# Substitutions in a minibinder against a tetracycline repressor domain

The target is the C-terminal all-alpha domain of a Streptomyces tetracycline repressor.

Target sequence: MLGPSALRGLELALTGLRGMGLRDPELIGVIVAVNSFVEGLARTQADAAEAVAQTGLSDEAFWDHQHPFLERAMLSGAYPMMAGMAEDTFSSEFDHFEFGLERLIAGFDALVRERETEREASRT

Starting binder: MRRRRDYSGLSRRERKIYHMLDFFRDFRDGSLSLKDYAEDNGLTTPEEVAEFILERLAKKYNDDFR

Co-folded model of the target and the binder:
Amino acid sequence: MLGPSALRGLELALTGLRGMGLRDPELIGVIVAVNSFVEGLARTQADAAEAVAQTGLSDEAFWDHQHPFLERAMLSGAYPMMAGMAEDTFSSEFDHFEFGLERLIAGFDALVRERETEREASRT
Amino acid sequence: MRRRRDYSGLSRRERKIYHMLDFFRDFRDGSLSLKDYAEDNGLTTPEEVAEFILERLAKKYNDDFR
């Protein structure tokens, strides 16, 4: 809901980000991108809970039923890319959140540097 | 919280299948390290995580309040 608290929060975020030296729509874009990234991961959890409620299966029973299917699928030749990937590809030791966040921030940093170069070039 | 399975005695193929099942469960549950990141930083909600990230960005490019 839009209100004084929500507007205050947006104002503070924009104020904090002004040091990036981006164009006004790009500052909004940073906020949108960060929120979308975080919300996308959080929304997956809500969808999973709804699926369990609709199927009536406990979480344990649901994943027990998936094991033989996944094993057959990987041996079938129908999914050669996944079957050929390294064992550790799916390991929980790879931090997907940190990876995505670091790549996102690196993209913002590249734009910041581009805008700095543009400002230096126009200061003859 | 991070969970680890005991993989002793399993082949590389068998370990990969269990890793894949864990990955798909974590992906479905929205736990691909989002919860770990929130907990590590004392955060509870996705909104708090987004605000925290934006504050980190702000600090990275100078406080601007001076």
């Amino acid at each position: 809901m839009l209100g004084p608290s929500a507007l205050r929060g947006l104002e503070l975020a924009l104020t904090g980000l002004r040091g990036m030296g981006l164009r006004d729509p790009e500052l909004i874009g940073v906020i949108v991108a960060v929120n979308s990234f975080v919300e996308g991961l959080a929304r997956t959890q809500a969808d999973a809970a709804e699926a369990v409620a609709q199927t009536g299966l406990s979480d344990e029973a649901f994943w027990d039923h998936q094991h033989p299917f996944l094993e057959r699928a990987m041996l079938s030749g129908a999914y050669p890319m996944m079957a050929g990937m390294a064992e550790d590809t799916f390991s929980s030791e790879f931090d997907h959140f940190e990876f995505g966040l670091e790549r996102l921030i690196a993209g913002f940093d590249a734009l910041v540097r581009e805008r700095e170069t543009e400002r230096e070039a126009s200061r003859t | 919280m991070r969970r680890r399975r005991d993989y002793s005695g399993l082949s590389r193929r068998e370990r990969k299948i269990y890793h894949m099942l864990d990955f798909f469960r974590d992906f479905r549950d929205g736990s691909l390290s989002l919860k770990d990141y929130a907990e590590d930083n004392g955060l509870t909600t996705p909104e708090e995580v987004a605000e925290f990230i934006l504050e980190r960005l702000a600090k990275k490019y100078n406080d601007d309040f001076r």

All structures and binding effects here are model predictions, untested by experiment.

## Variant 1

Problem: What happens with Met20→Gln + Leu34→Phe + Leu57→His, one substitution in each binder helix?

Solution: The combination is predicted to be deleterious, so the starting binder remains the parent sequence. Gln20 keeps target Met74 and Phe90 but loses Leu70 and Met82. Phe34 trades target Leu41 for Val38, and His57 trades Phe108 for Met20. Polar groups probably suit these hydrophobic surfaces poorly, though no single substitution can be blamed.

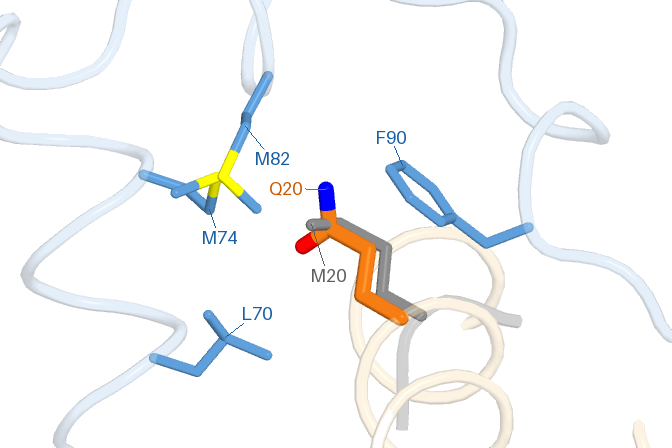
Met20→Gln, with the old side chain gray, the new one orange, and target Leu70, Met74, Met82 and Phe90 blue. Dashes in these pictures mark polar contacts in a single prediction; the text goes by what most predictions agree on, which may be fewer bonds.

## Variant 2

Problem: Does Arg3→Ile, in the binder's N-terminal loop, matter?

Solution: It is predicted to be neutral and is not kept. Neither side chain makes lasting contact with the target, which may explain why the charge is dispensable.

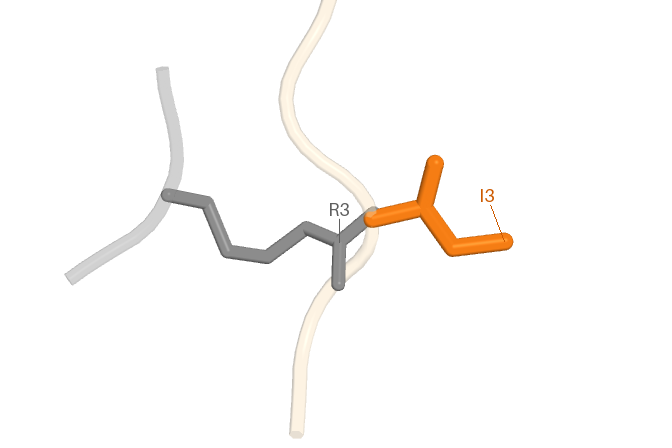
Arg3→Ile, with the old binder overlaid on the new pose and no target residue near enough to draw.

## Variant 3

Problem: How does Arg25→Ile fare in helix 1?

Solution: The predicted effect is neutral, and arginine stays. Isoleucine preserves the contact with target Trp63 and adds Asp59 and Phe62, but binder Phe24 loses Trp63. Packing seems to be redistributed without net gain.

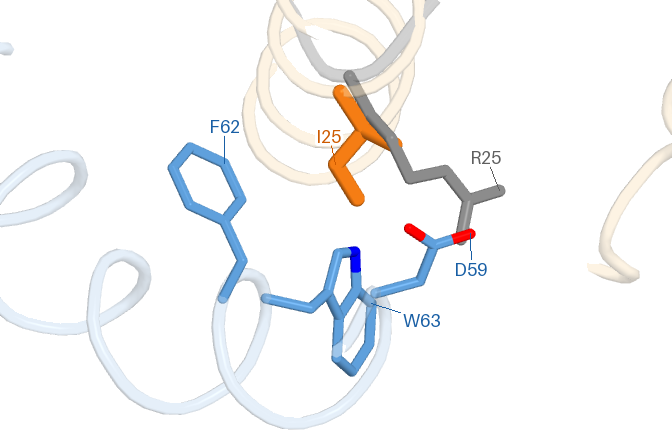
Arg25→Ile beside target Asp59, Phe62 and Trp63.

## Variant 4

Problem: What does Ala50→Phe do in helix 3?

Solution: This substitution is predicted to be neutral and is set aside. The ring keeps target Asn35 and exchanges Val38 for Val34. Binder Leu54 loses target Ile31, while binder Arg56 gains a salt bridge to Glu102, changes that may offset each other.

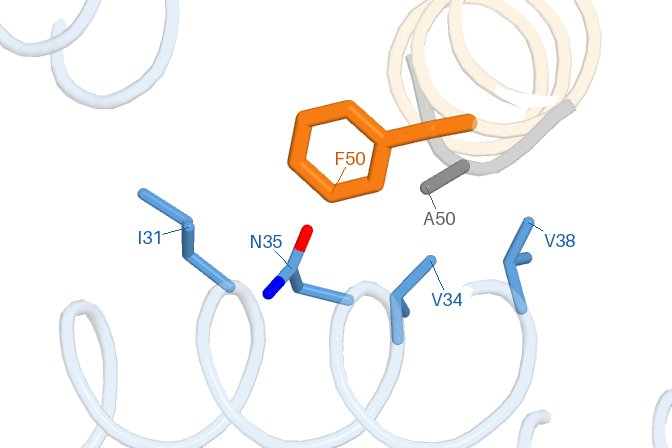
Ala50→Phe with target Ile31, Val34, Asn35 and Val38.

## Variant 5

Problem: What follows from Phe27→Gln in helix 1?

Solution: Glutamine is predicted to be beneficial and enters the parent sequence. Both side chains only graze target Thr44. Elsewhere, binder Leu32 gains target Leu41 and binder Lys16 loses Phe90. These contacts do not clearly explain the gain, though a polar residue may suit a position where the ring finds little to pack against.

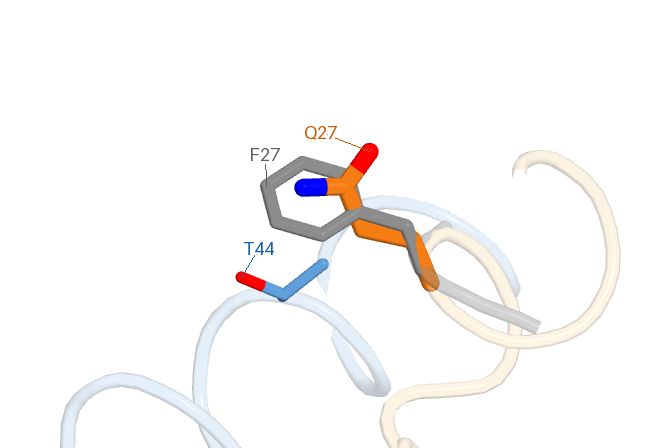
Phe27→Gln next to target Thr44.

## Variant 6

Problem: How does His19→Tyr, also in helix 1, compare with the parent sequence?

Solution: It is predicted to be neutral, so histidine remains. Tyrosine keeps Phe90 and Ser91 in a target loop and also lies against Glu87 and Asp88, but the broader contact brings no evident advantage.

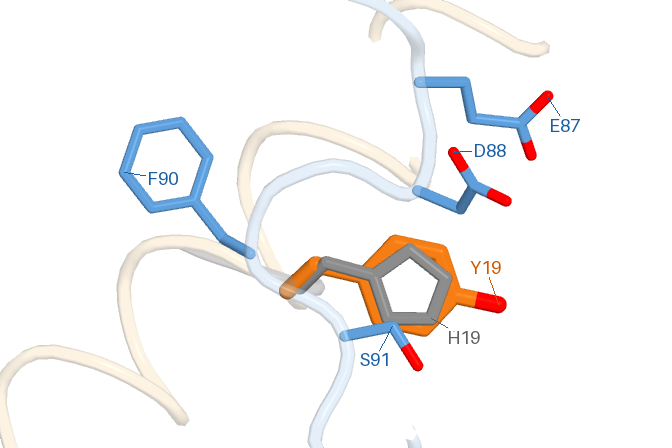
His19→Tyr against target Glu87, Asp88, Phe90 and Ser91.

## Variant 7

Problem: What is the effect of Ser33→Gly, in the loop between helices 1 and 2?

Solution: The change is predicted to be beneficial and is carried forward. Serine's hydrogen bond to target Asp95 disappears, and glycine only brushes Asp95 and Phe97, so direct contacts offer no explanation. Glycine's backbone freedom may ease the loop where neighboring Leu32 hydrogen-bonds to the target's main chain.

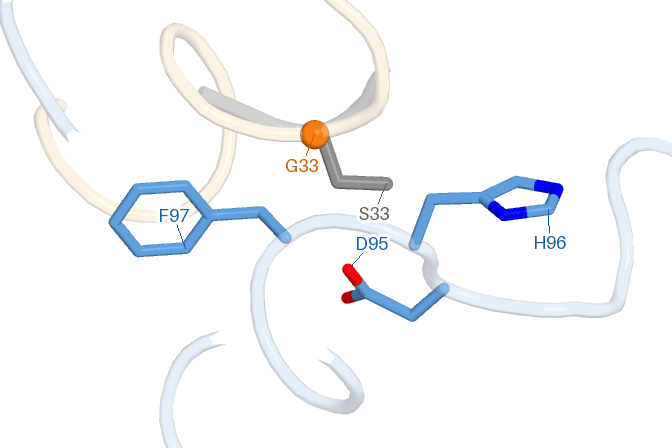
Ser33→Gly near target Asp95, His96 and Phe97.

## Variant 8

Problem: What does Arg25→Gln do in helix 1?

Solution: Glutamine is predicted to be neutral and is not adopted. In the current parent sequence, Arg25 forms a salt bridge with target Asp59 and rests on Trp63. Glutamine keeps only Trp63, as isoleucine also keeps it, suggesting that the charge contributes little.

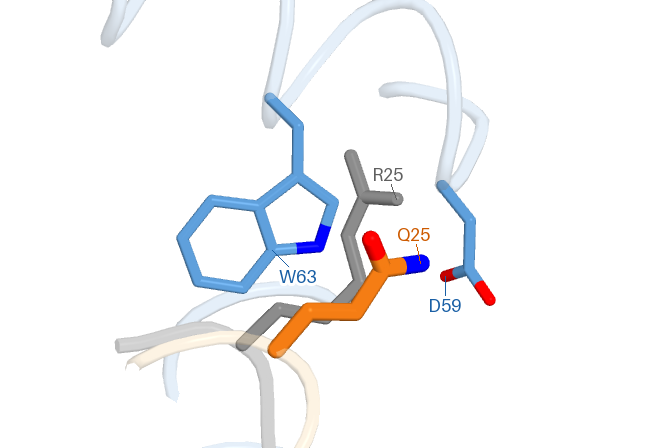
Arg25→Gln with target Asp59 and Trp63.

## Variant 9

Problem: How does Arg13→Leu + His19→Tyr + Ser31→Gly, in helix 1 and the following loop, fare?

Solution: Together they are predicted to be beneficial, and all three join the parent sequence. Leu13 replaces a salt bridge to target Glu71 with hydrophobic packing on Met74 and Leu75. Tyr19 adds target Asp88, while Gly31 gives up serine's hydrogen bonds to target Gln45 and the Leu41 backbone. Binder Arg2 and Arg4 now reach target Glu93.

Tyr19 alone is neutral in an earlier background, which hints at a role for the other substitutions, but neither is tested separately.

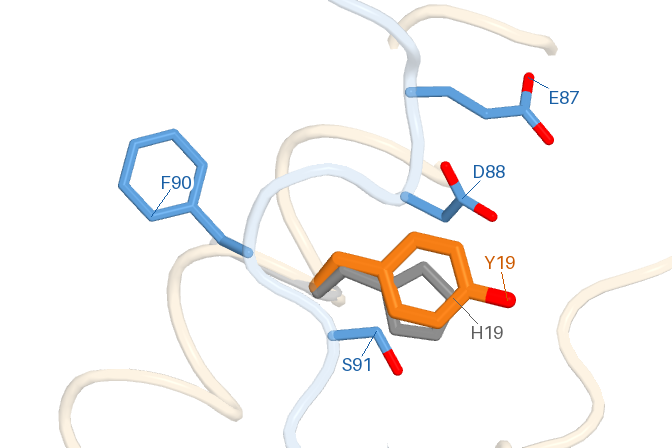
His19→Tyr alongside target Glu87, Asp88, Phe90 and Ser91.

## Variant 10

Problem: What happens with Arg3→Pro in the N-terminal loop?

Solution: The prediction is neutral, leaving the parent sequence unchanged. Arg3 only skims target Glu93, and proline has no stable contact. Binder Arg2 loses its hold on target Ser92, Glu93 and Asp95, so these tail contacts appear to count for little.

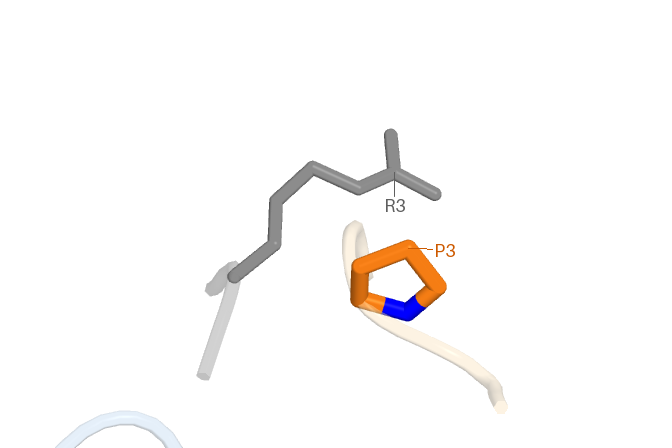
Arg3→Pro, with no target residue close enough to show.

## Variant 11

Problem: What results from Tyr18→Gln + Tyr19→Asn + Leu32→Ile, in helix 1 and the next loop?

Solution: This variant is predicted to be deleterious and is dropped. Gln18 largely loses tyrosine's packing on target His67. Asn19 hydrogen-bonds to the backbone of target Glu87 but no longer packs on Glu87 or Asp88. Ile32 gains target Leu41 and keeps the backbone bond to Phe97, but loses that to His96. Reduced aromatic packing or poorer backbone pairing could each be responsible.

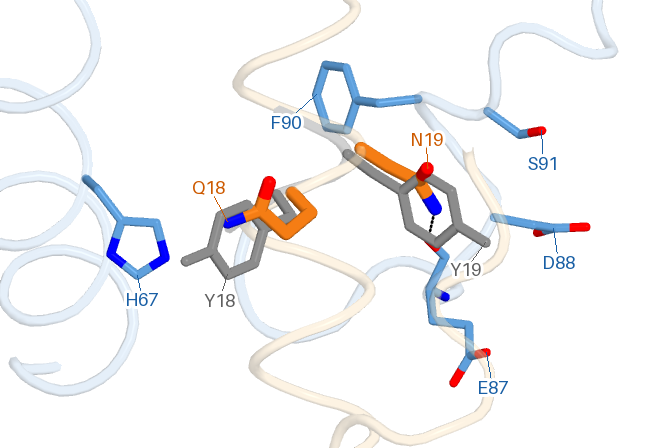
Tyr18→Gln and Tyr19→Asn with target His67, Glu87, Asp88, Phe90 and Ser91.

## Variant 12

Problem: How does Leu34→Arg fare in helix 2?

Solution: Arginine is predicted to be deleterious, and leucine stays. Leu34 sits against target Leu41, Ala42 and Phe97, whereas arginine retains only Phe97. This lone substitution suggests that the nonpolar patch needs a well-fitting hydrophobic partner.

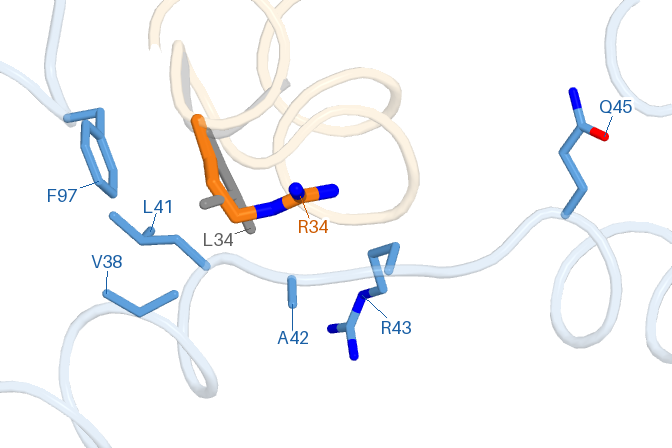
Leu34→Arg among target Val38, Leu41, Ala42 and Phe97.

## Variant 13

Problem: Does Arg12→Pro, early in helix 1, change anything?

Solution: It is predicted to be neutral and is not retained. Arginine's packing on target Glu87 dwindles to a slight touch, and binder Ile17 loses Met74. Proline is often tolerated near the start of a helix, where its missing amide hydrogen matters less.

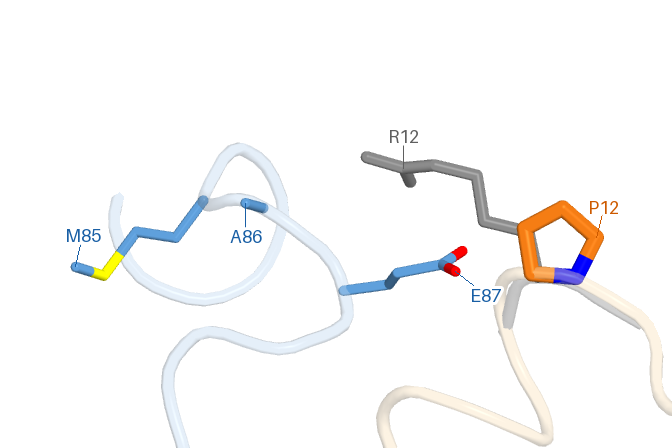
Arg12→Pro near target Met85, Ala86 and Glu87.

## Variant 14

Problem: What is the effect of Lys35→Asn in helix 2?

Solution: A neutral effect is predicted, so lysine remains. Lysine has no persistent target contact and asparagine only grazes target Gln45, consistent with a peripheral position.

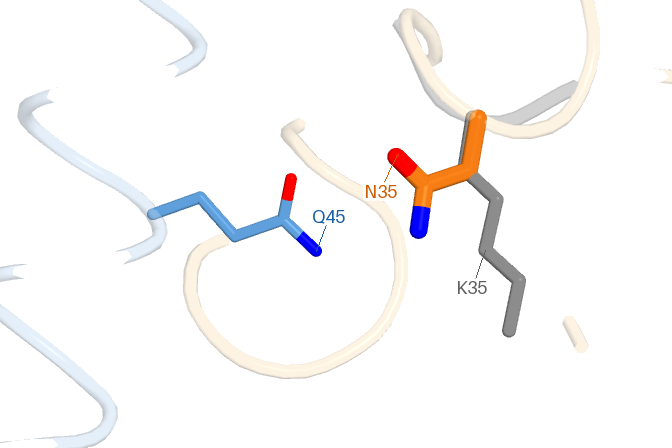
Lys35→Asn beside target Gln45.

## Variant 15

Problem: What follows from Leu13→His + Gln27→Asn + Leu34→Met, across helices 1 and 2?

Solution: The set is predicted to be deleterious and is discarded. His13 keeps target Leu75 but loses Met74, and the shorter Asn27 withdraws from target Thr44, on which Gln27 packs in the current parent sequence. Met34 preserves leucine's partners and adds target Val38. Lost packing at 13 or 27 is a plausible cause, but methionine is not cleared.

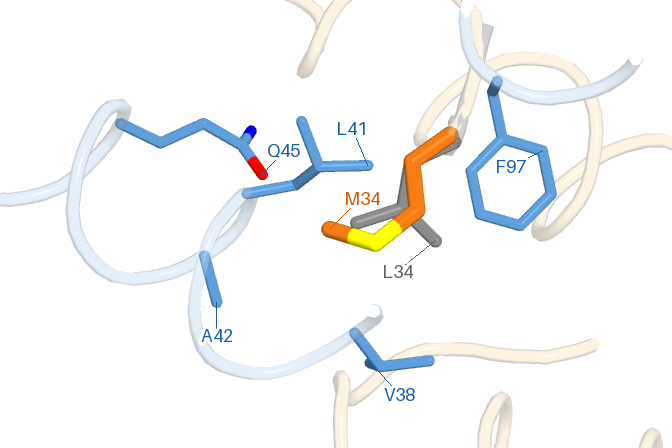
Leu34→Met with target Val38, Leu41, Ala42, Gln45 and Phe97.

## Variant 16

Problem: What does Ile53→Val do in helix 3?

Solution: Valine is predicted to be neutral, and isoleucine is kept. Both branched, hydrophobic side chains contact target Val34 and Leu101, so the extra carbon seems unnecessary.

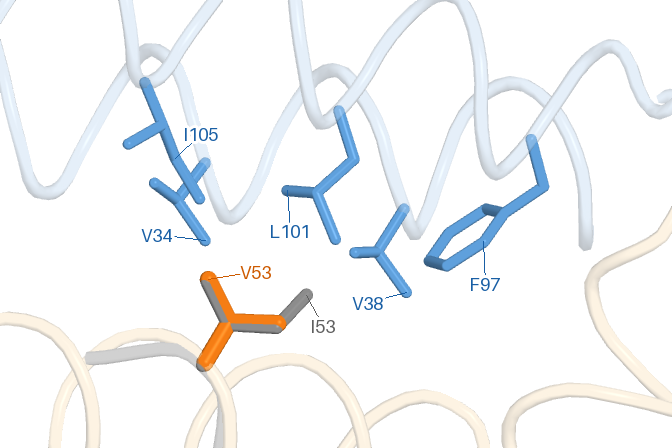
Ile53→Val facing target Val34, Val38, Phe97, Leu101 and Ile105.

## Variant 17

Problem: How does Leu34→Phe + Ala50→Lys + Ala58→Pro, across helices 2 and 3, compare?

Solution: These substitutions are predicted to be deleterious together, and none is kept. Phe34 again trades target Leu41 for Val38. Lys50 retains alanine's partners and adds a salt bridge to target Glu39, while Pro58 loses contact with target Gly16. Proline may distort helix 3, or the ring at 34 may fit poorly; their effects cannot be separated.

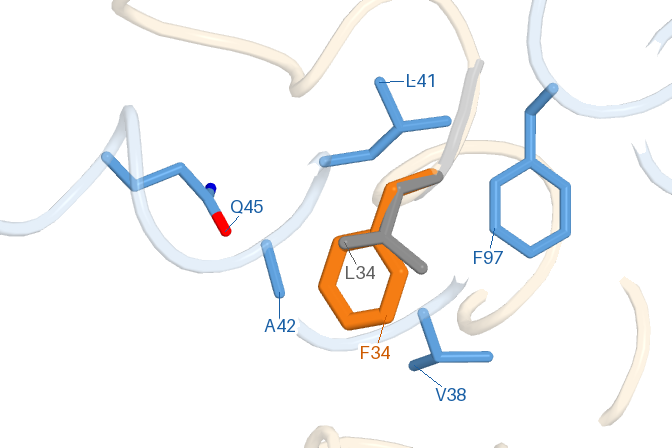
Leu34→Phe amid target Val38, Leu41, Ala42, Gln45 and Phe97.

## Variant 18

Problem: What happens with Arg28→Val + Thr44→Glu + Asp63→Pro, in helix 1 and two loop regions?

Solution: The combination is predicted to be neutral, and the parent sequence stands. Val28 loses the salt bridge to target Asp59 but keeps the backbone hydrogen bond to Gln45 and the packing on Ala48, Ala49, Val52 and Trp63. Binder positions 44 and 63 have no lasting target contact before or after. Packing may therefore matter more than charge at 28.

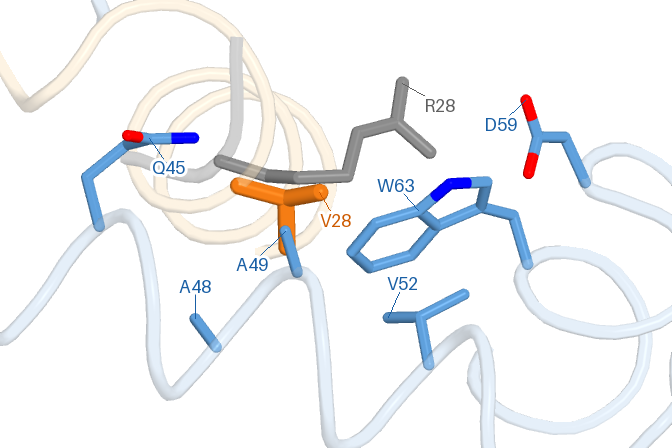
Arg28→Val with target Gln45, Ala48, Ala49, Val52, Asp59 and Trp63.

## What this target wants from a binder

The best design carries Arg13→Leu + His19→Tyr + Phe27→Gln + Ser31→Gly + Ser33→Gly. It is predicted to be far better than the starting binder, with a confidently modelled interface.

Final binder: MRRRRDYSGLSRLERKIYYMLDFFRDQRDGGLGLKDYAEDNGLTTPEEVAEFILERLAKKYNDDFR

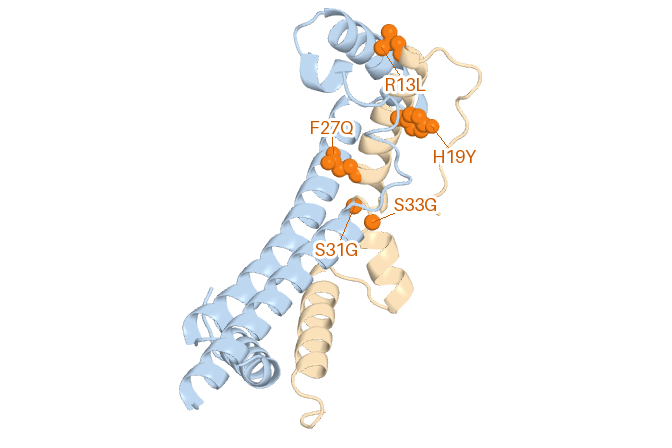
The final complex, with the target pale blue, the binder pale orange, and side chains that differ from the start as orange spheres.

The predictions favor a largely hydrophobic interface. In helix 1, binder Leu13, Ile17, Met20 and Leu21 cover the target surface around His67, Leu70, Met74 and Leu75. Aromatic binder residues 18, 19, 23 and 24 meet target His67, Phe90, His96 and Trp63. Binder Leu34 fits against target Leu41, Ala42 and Phe97, and nonpolar residues at 49, 53, 54 and 57 extend the interface along helix 3. Many of these positions are supported only by modelled contacts or grouped substitutions.

The clearest single preferences are glutamine over phenylalanine at 27, glycine over serine at 33, and leucine over arginine at 34. Polar anchors persist where binder Arg15 pairs with target Glu87, Lys16 bonds to the target backbone, and Leu32 pairs its backbone with His96 and Phe97. Binder positions 3, 12, 25 and 35 tolerate the replacements tried, and the salt bridges to target Asp59 appear dispensable.

The predictions argue against a charge at 34 and, less directly, against polar residues on the hydrophobic face, smaller replacements for the tyrosines at 18 and 19, and proline within helix 3. Added contacts alone do not guarantee a better predicted binder.